# Substitutions in a minibinder against a ferritin/DPS domain protein

The target is a ferritin/DPS domain-containing protein from Bacteroidota.

Target sequence: MKNVKSNEAVADLNAKEREIEQLQVLLANYQLYYQNLRNFHWNVGGSNFFQLHDKFEELYNDASDKVDEIAERILTLDGHPLGNFSDYVAISSIQEANSNCSGTEMVNQVIQSHNILIEKVKEVIVEANENGDEGTLDILPAYVSYFEKLNWMFKAYLR

Starting binder sequence: MTLKEYRERLHAVKEKKREAKKIEDPEERERAVEEAEEEFRETLRQLRRAKREHPGATDDDPRY

Structure prediction before any mutation:
């Protein structure tokens, strides 16, 4: 009886730590995505400059809000968000972008980043479900639909 | 292991995963990718533990 309670307490701590770890991975990817969008916003040129310049800014403003939301979710779960660029670069699957490329290539990189972010959001959702973390489940599924819609729109742009 | 060394390990494991995804045999590929992902998770846990146990540690601190 006591051993069962002790084992459940240890299992709960491990599950909570896995969720926090996945949130840290998501945070790191979001930070790279955020900075890459700013890089593209500054450096895009060509015939579609005005629409891409504006769209990349819209996206990085949304990303900035979501970086804060993810970090504060980590804090709410009693974690400590990683705060160093060197950590973000080391952890992120999204790589630092090279903006010496066309607006079309920038859009392709953004689509790829959205696919990575969808994957990482879903990985957090799996852990949040296992922990019964309704607060995280109230927030993160909307990220998936947001990126899916964006990718449809960007693919339409690329036709 | 320093914070810098943990970060270098994370970079190396990401490269290992990229190379593993190129393996032609599906069963070998799946095993290699999973091994890289487990190494990544363990390395990340170690980095986070090091930051908690040595809150003043940085890449730039010669004492670490």
């Amino acid at each position: 009886m006591k051993n069962v309670k002790s084992n459940e307490a240890v299992a709960d701590l491990n599950a909570k730590e896995r969720e926090i770890e996945q949130l840290q991975v998501l945070l790191a990817n979001y930070q790279l995505y955020y900075q890459n969008l700013r890089n593209f916003h500054w450096n895009v040129g060509g015939s579609n400059f005005f629409q891409l310049h504006d769209k990349f800014e819209e996206l990085y403003n949304d990303a900035s809000d979501k970086v804060d939301e993810i970090a504060e979710r980590i804090l709410t779960l009693d974690g400590h968000p990683l705060g160093n660029f060197s950590d973000y670069v080391a952890i992120s699957s999204i790589q630092e972008a090279n903006s010496n490329c066309s607006g079309t290539e920038m859009v392709n990189q953004v689509i790829q980043s959205h696919n990575i972010l969808i994957e990482k959001v879903k990985e957090v959702i799996v852990e949040a479900n296992e922990n019964g973390d309704e607060g995280t489940l109230d927030i993160l599924p909307a990220y998936v639909s947001y990126f899916e819609k964006l990718n449809w729109m960007f693919k339409a742009y690329l036709r | 292991m320093t914070l810098k060394e943990y970060r270098e390990r994370l970079h190396a494991v990401k490269e290992k995963k990229r190379e593993a995804k190129k393996i032609e045999d599906p069963e070998e590929r799946e095993r290699a990718v999973e091994e890289a992902e487990e190494e990544f998770r363990e390395t990340l846990r170690q980095l986070r533990r090091a930051k908690r146990e040595h809150p003043g540690a940085t890449d730039d601190d010669p004492r670490y």

Every structure and binding outcome here is a computed prediction, and none has been measured.

## Variant 1: H11I

Q: Would H11I be likely to compromise the binder's hold on the target?

A: Unlikely; the hold is predicted to tighten. His11, on the binder's first helix, rests against target Val89 and Ala90. Isoleucine touches only Ala90, but a nonpolar side chain probably suits that methyl group better than a polar ring does. H11I is carried forward into the working design, against which the next variant is judged.

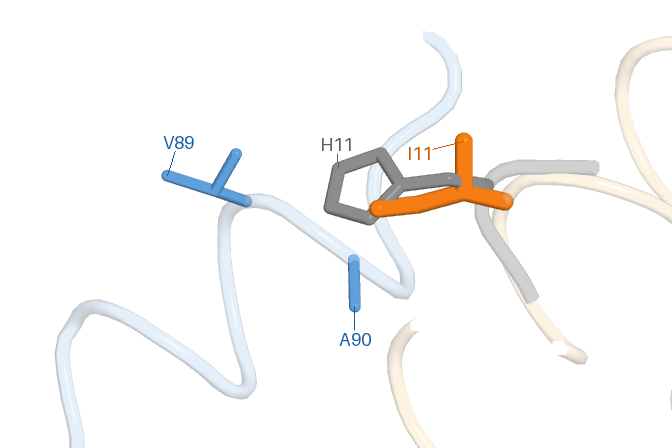
H11I beside target Val89 and Ala90, with the old side chain in gray, the new one in orange and target residues in blue. Each close-up shows one of several predicted models, with close polar atoms joined by dashes; the description keeps to bonds found in a majority of the models.

## Variant 2: K14F/K22G

Q: Suppose someone swaps in K14F/K22G. Is that an upgrade for binding?

A: No, a large predicted downgrade. Binder Lys14, on the first helix, hydrogen-bonds to the backbone of target Val89, Ala90 and Ser92, while binder Lys22 makes no lasting contact. The variant cannot be placed reliably on the target. Phenylalanine cannot donate those bonds and glycine may loosen the helix, so either substitution could contribute. Neither is kept.

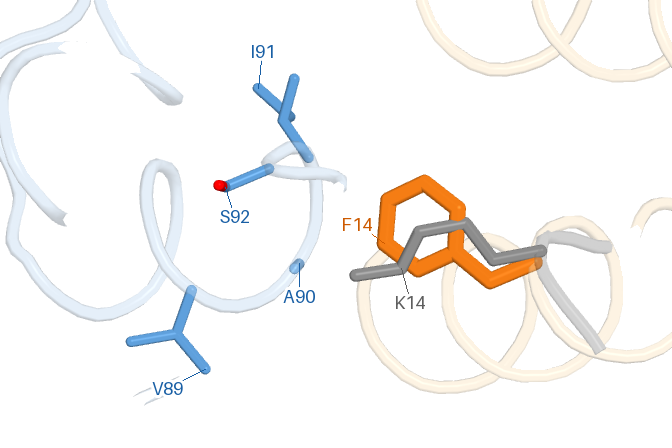
K14F laid onto the earlier design's pose, near target Val89, Ala90, Ile91 and Ser92.

## Variant 3: K14R

Q: What verdict describes the predicted binding consequence of K14R?

A: Decline. Arginine bonds to the backbone of the same target residues, Val89, Ala90 and Ser92, so the contacts do not explain the loss. Lysine's compact ammonium group may fit among the carbonyl oxygens better than a broad, flat guanidinium. The working design keeps Lys14.

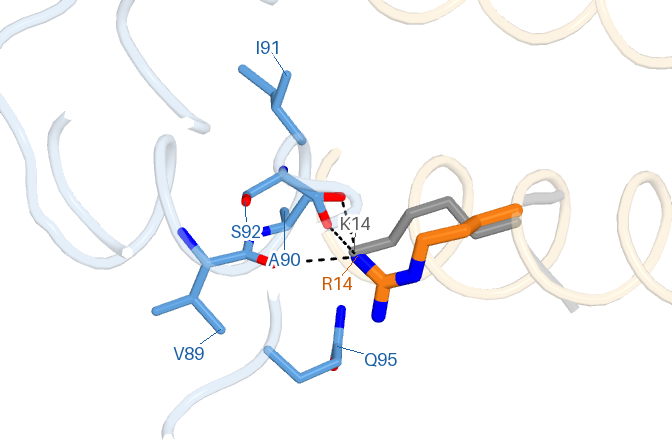
K14R with target Val89, Ala90, Ile91, Ser92 and Gln95.

## Variant 4: R7Y

Q: Say we engineer R7Y into the binder. Gain, loss, or no real change in binding?

A: A predicted loss. Arg7, on the binder's first helix, lies across target Ser86, Asp87 and Ala90, with a hydrogen bond to Ser86 and a salt bridge to Asp87. Tyrosine covers the same patch and hydrogen-bonds to Asp87, but the charge pairing and the Ser86 bond disappear, which probably explains the result. Binder Lys51 also loses its hydrogen bond to target Asn84. Arg7 stays.

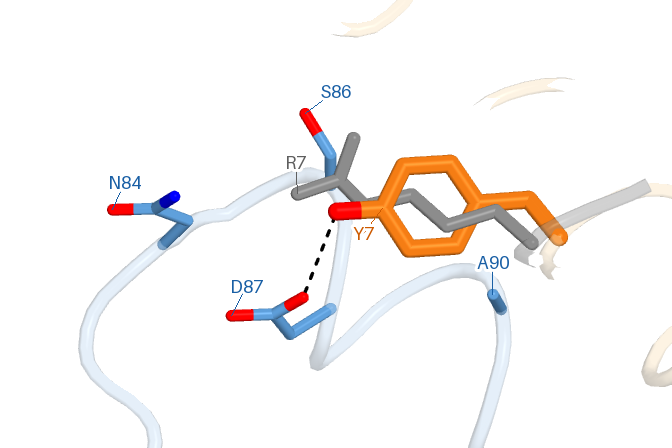
R7Y with target Asn84, Ser86, Asp87 and Ala90.

## Variant 5: I11R

Q: Does I11R cost us anything in binding to the target?

A: Yes, predicted binding weakens. Both side chains touch target Ala90, so the difference seems to be one of chemistry. Arginine brings a charge that finds no partner, and like histidine it ranks below nonpolar isoleucine. The working design retains Ile11.

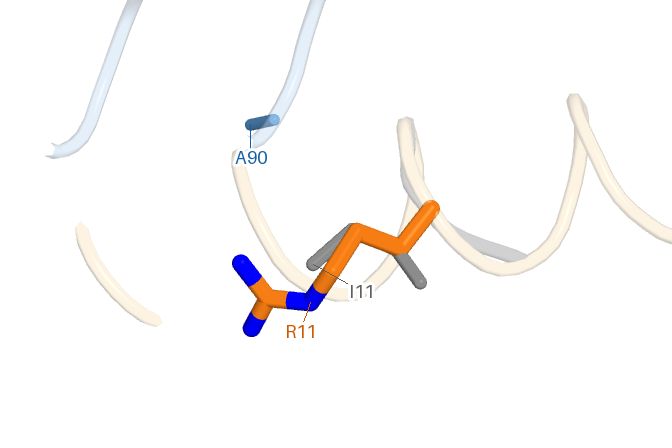
I11R next to target Ala90.

## Variant 6: K51T

Q: Is K51T likely to loosen the binder's grip on the target?

A: Unlikely; the modelled grip stays about the same. Lys51, on the binder's second helix, leans on target Leu82, hydrogen-bonds to Asn84 and forms a salt bridge with Asp87. Threonine keeps only the Leu82 contact. The polar links apparently add little, perhaps because water competes for them. With no gain from the change, Lys51 remains.

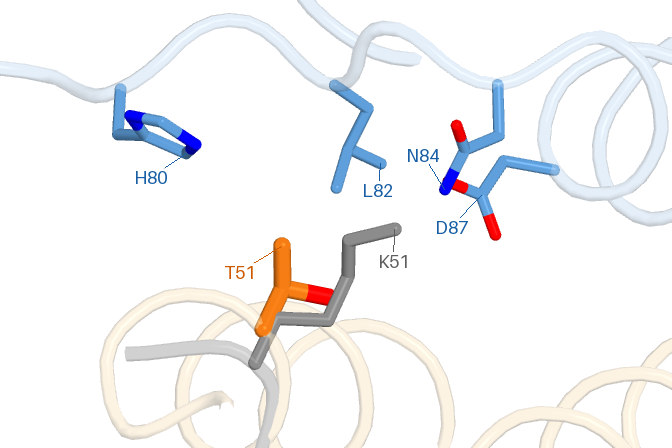
K51T with target His80, Leu82, Asn84 and Asp87.

## Variant 7: R48L

Q: Suppose R48L is swapped in. Would that be an upgrade for binding?

A: Yes, a predicted upgrade. Arg48, on the binder's second helix, forms salt bridges with target Glu17 and Glu21. Leucine gives these up and settles against target Glu21, Gln24 and Leu82. Covering Leu82 and the carbon stems of the polar side chains is plausibly worth more than the charge pairs, which must shed water to form. R48L joins H11I in the working design.

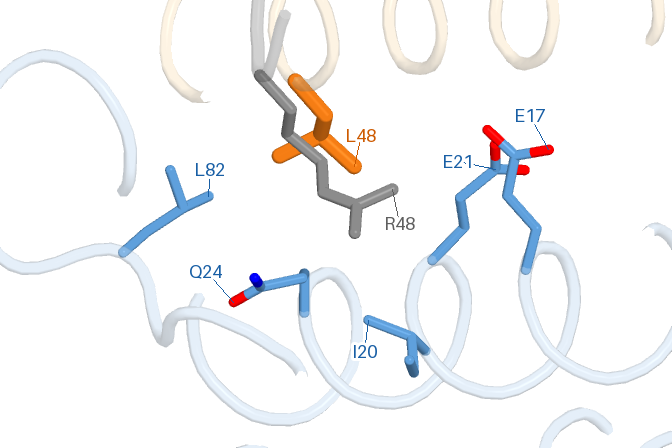
R48L with target Glu17, Ile20, Glu21, Gln24 and Leu82.

## Variant 8: K4R

Q: What is the expected binding consequence of K4R?

A: None. Position 4 lies near the start of the binder's first helix, where neither lysine nor arginine engages the target consistently. Exchanging one positive residue for another there presumably leaves the interface undisturbed. Lys4 stays.

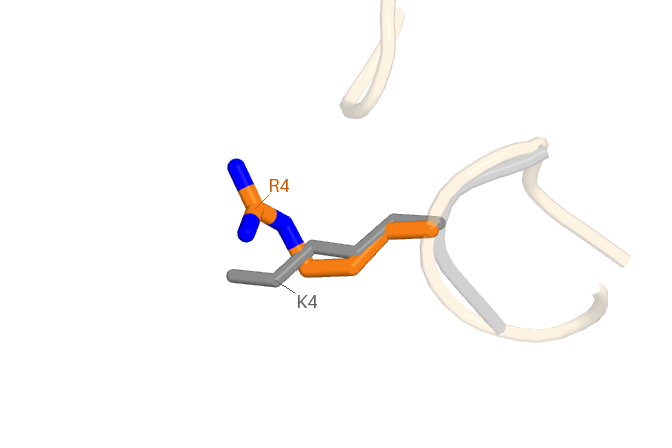
K4R, with no target residue close enough to be drawn.

## Variant 9: L10Y

Q: Say we build L10Y into the binder. Does binding gain, lose, or hardly change?

A: It loses heavily in the prediction. Leu10, on the binder's first helix, sits against target Ala90, and with tyrosine there no dependable bound arrangement emerges. The space probably fits leucine but cannot take a long, rigid ring with a polar tip, though there are no new contacts to confirm this. Leu10 is retained.

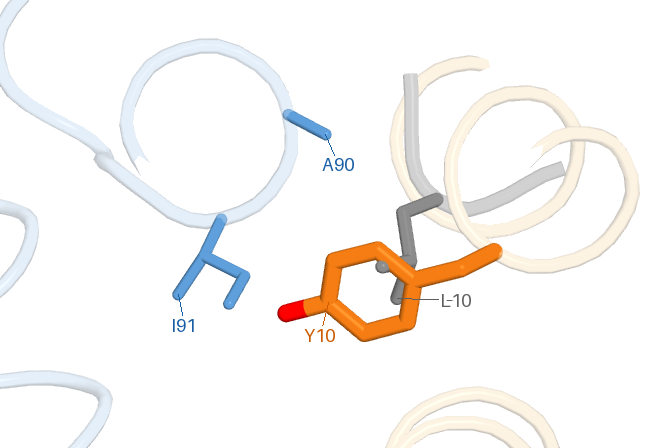
L10Y near target Ala90 and Ile91.

## Variant 10: V13A/R63L

Q: Does V13A/R63L cost us any binding?

A: No, it is predicted to gain binding. Binder position 13 is in the first helix and position 63 in a loop near the chain's end. Neither keeps contact with the target before or after, so the contacts offer no explanation. Alanine favors helices more than valine does and might steady the fold, but neither substitution can be credited separately. Both enter the working design.

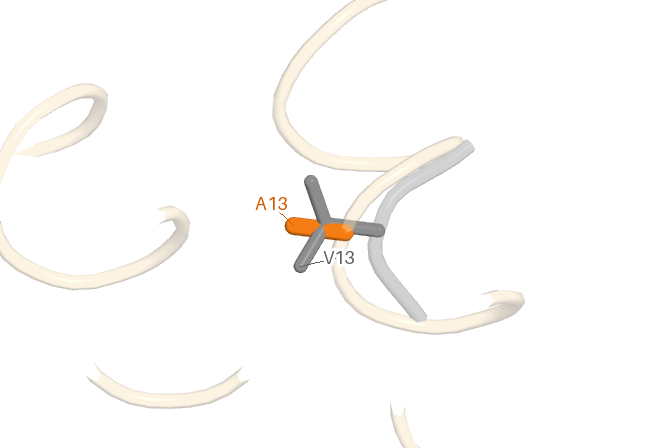
V13A, with no target residue near enough to appear.

## Variant 11: K14Y

Q: Would K14Y likely compromise the binder's hold?

A: Yes, the computed hold weakens. Tyrosine lies against target Ser93 but gives up lysine's hydrogen bonds to the backbone of Val89, Ala90 and Ser92. A ring resting nearby seems a poor replacement for a charged donor fitted among carbonyls. The binder keeps Lys14.

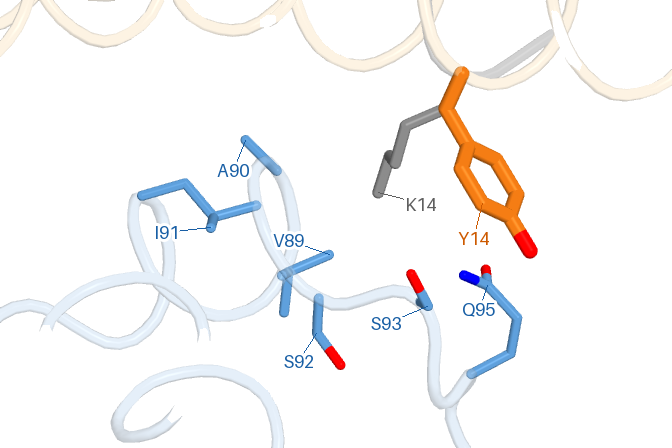
K14Y with target Val89, Ala90, Ser92 and Ser93.

## Variant 12: F40M

Q: If someone swaps in F40M, is binding upgraded?

A: No, the prediction is a downgrade. Phe40, on the binder's second helix, presses against target Ile91, whereas methionine finds no persistent contact. Both are hydrophobic, which suggests that the ring's breadth and rigidity matter for meeting Ile91. Phe40 stays in the working design.

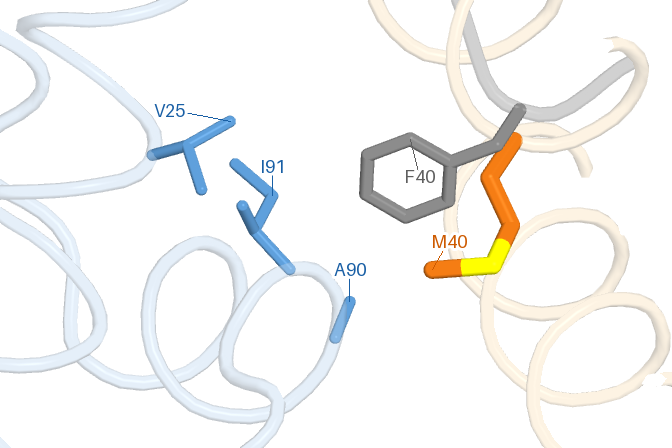
F40M with target Val25, Ala90 and Ile91.

## Variant 13: R45K

Q: Which verdict sums up the predicted effect of R45K on binding?

A: Negligible. Arg45, on the binder's second helix, lies along target Glu21 and forms a salt bridge with it. Lysine keeps the contact and the positive charge but loses the bridge, so that particular pairing appears dispensable. The working design continues with Arg45.

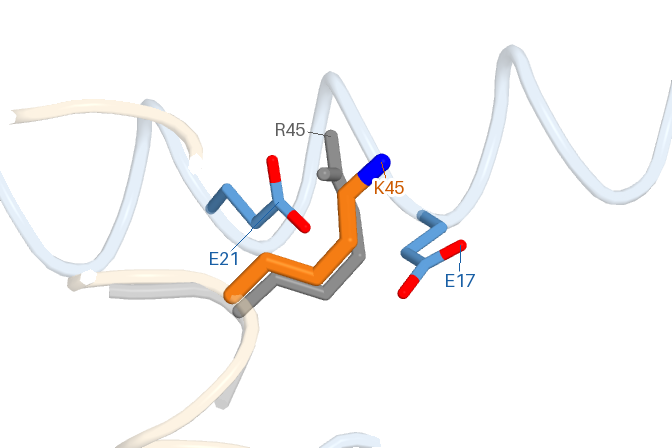
R45K beside target Glu17 and Glu21.

## Variant 14: L48T

Q: Say we introduce L48T. Gain, loss, or no real change in binding?

A: Loss, as modelled. Binder Leu48 spans target Glu21, Gln24 and Leu82, while the shorter, more polar threonine reaches only Leu82. This supports the idea that leucine helps by filling the patch with nonpolar surface. Leu48 is kept.

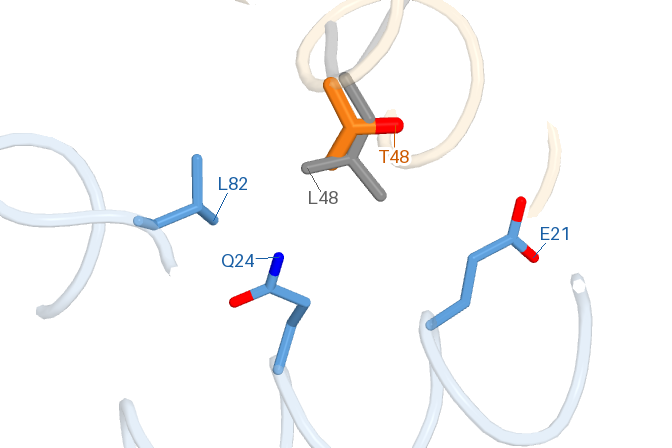
L48T with target Glu21, Gln24 and Leu82.

## Variant 15: L44Y/R45M

Q: Is there a binding cost to L44Y/R45M?

A: Yes, a large predicted one. Leu44, on the binder's second helix, touches target Ile91. Tyrosine instead meets target Val25 and hydrogen-bonds to Gln22, while binder Met45 stays against target Glu21 without a salt bridge. Elsewhere, binder Leu47 picks up target Ile91 and binder Ile11 leaves target Ala90, suggesting a shifted interface. This variant alone cannot divide the blame, and neither substitution is kept.

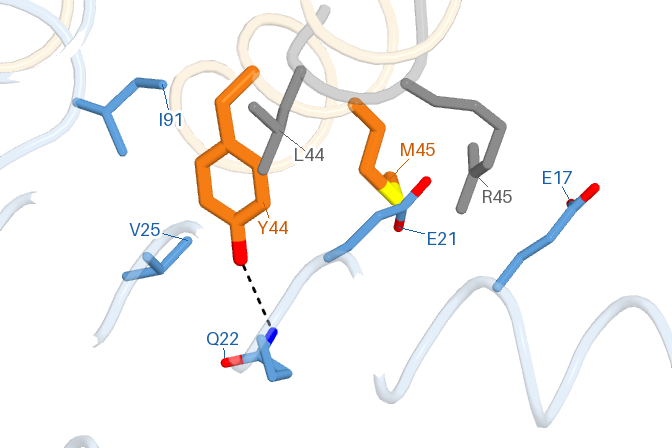
L44Y/R45M with target Glu17, Glu21, Gln22, Val25 and Ile91.

## Variant 16: R7N

Q: Is R7N likely to compromise the hold on the target?

A: Yes, a weaker hold is expected. Asparagine hydrogen-bonds to target Asp87 and touches Ala90, but loses arginine's salt bridge and all contact with Ser86. As with tyrosine, a neutral bond to Asp87 seems unable to replace arginine's combination of reach and charge. Binder Arg7 remains.

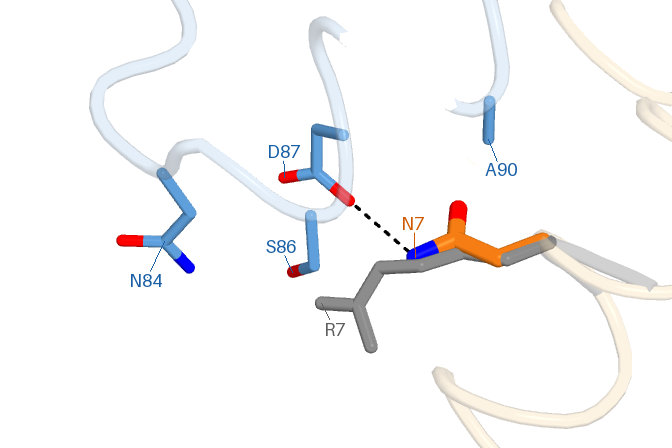
R7N with target Asn84, Ser86, Asp87 and Ala90.

## Variant 17: L44Y

Q: Suppose L44Y goes in by itself. Is that an upgrade for binding?

A: No, a predicted downgrade. This time tyrosine keeps target Ile91, adds Glu21 and Val25, and hydrogen-bonds to the Glu21 backbone. However, binder Leu48 loses target Gln24, so the bulky ring may disturb neighboring packing despite its added contacts. The drop is smaller than with L44Y/R45M, suggesting that R45M adds harm in that pairing. Leu44 stays.

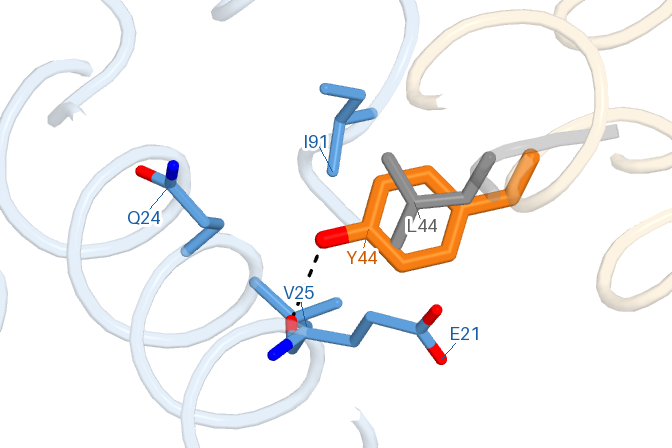
L44Y with target Glu21, Gln24, Val25 and Ile91.

## Variant 18: K14T

Q: Does K14T cost us anything in binding?

A: Yes, computed binding falls. Threonine makes no sustained contact and is probably too short to reach the backbone of target Val89, Ala90 and Ser92 as lysine does. Together with the other substitutions here, this suggests that both lysine's length and its small charged tip matter. The binder keeps Lys14.

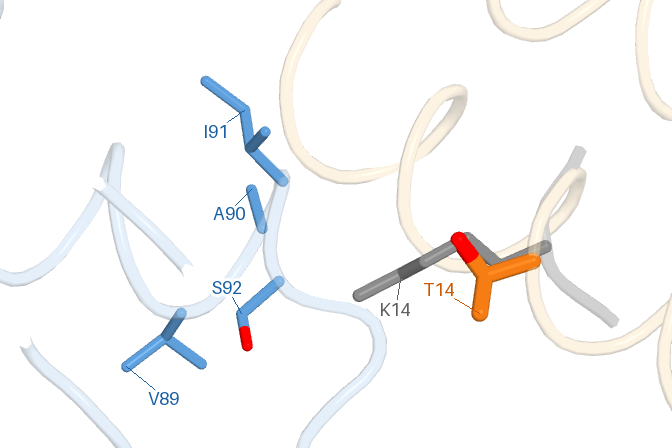
K14T with target Val89, Ala90, Ile91 and Ser92.

## The final design and what the target wants

The best design overall is variant 10, which carries H11I/V13A/R48L/R63L. Its predicted binding is far better than that of the starting binder, and its interface is modelled with confidence.

Final binder sequence: MTLKEYRERLIAAKEKKREAKKIEDPEERERAVEEAEEEFRETLRQLLRAKREHPGATDDDPLY

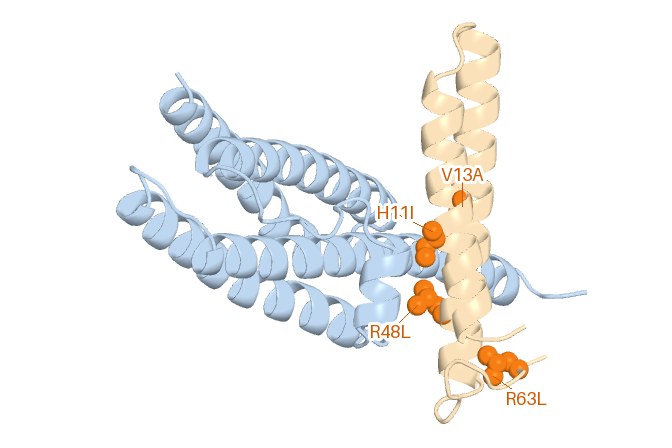
The whole final complex, with the target in pale blue, the binder in pale orange and the side chains that differ from the start as orange spheres.

The predictions favor a closely fitted nonpolar face spread over two binder helices. Binder Leu10 and Ile11 supply aliphatic side chains for target Ala90, and the ring of binder Phe40 joins Leu44 against target Ile91. Binder position 48 does best with leucine, which is nonpolar and long enough to cover target Glu21, Gln24 and Leu82.

They also favor two specific positive residues on the binder: Arg7 for target Ser86 and Asp87, and Lys14 for the backbone of target Val89, Ala90 and Ser92, where even arginine falls short. The salt bridges of binder Arg45 and Lys51 appear less important, since R45K and K51T each leave predicted binding about level. Away from the interface, V13A/R63L is favored as a pair, for reasons the contacts do not reveal.

The predictions argue against tyrosine at binder positions 10 and 44, polar or charged residues at 11 and 48, methionine at 40, and neutral replacements at 7 and 14. An added hydrogen bond or contact is no sure sign of better predicted binding; how well a side chain fits its patch appears to matter more.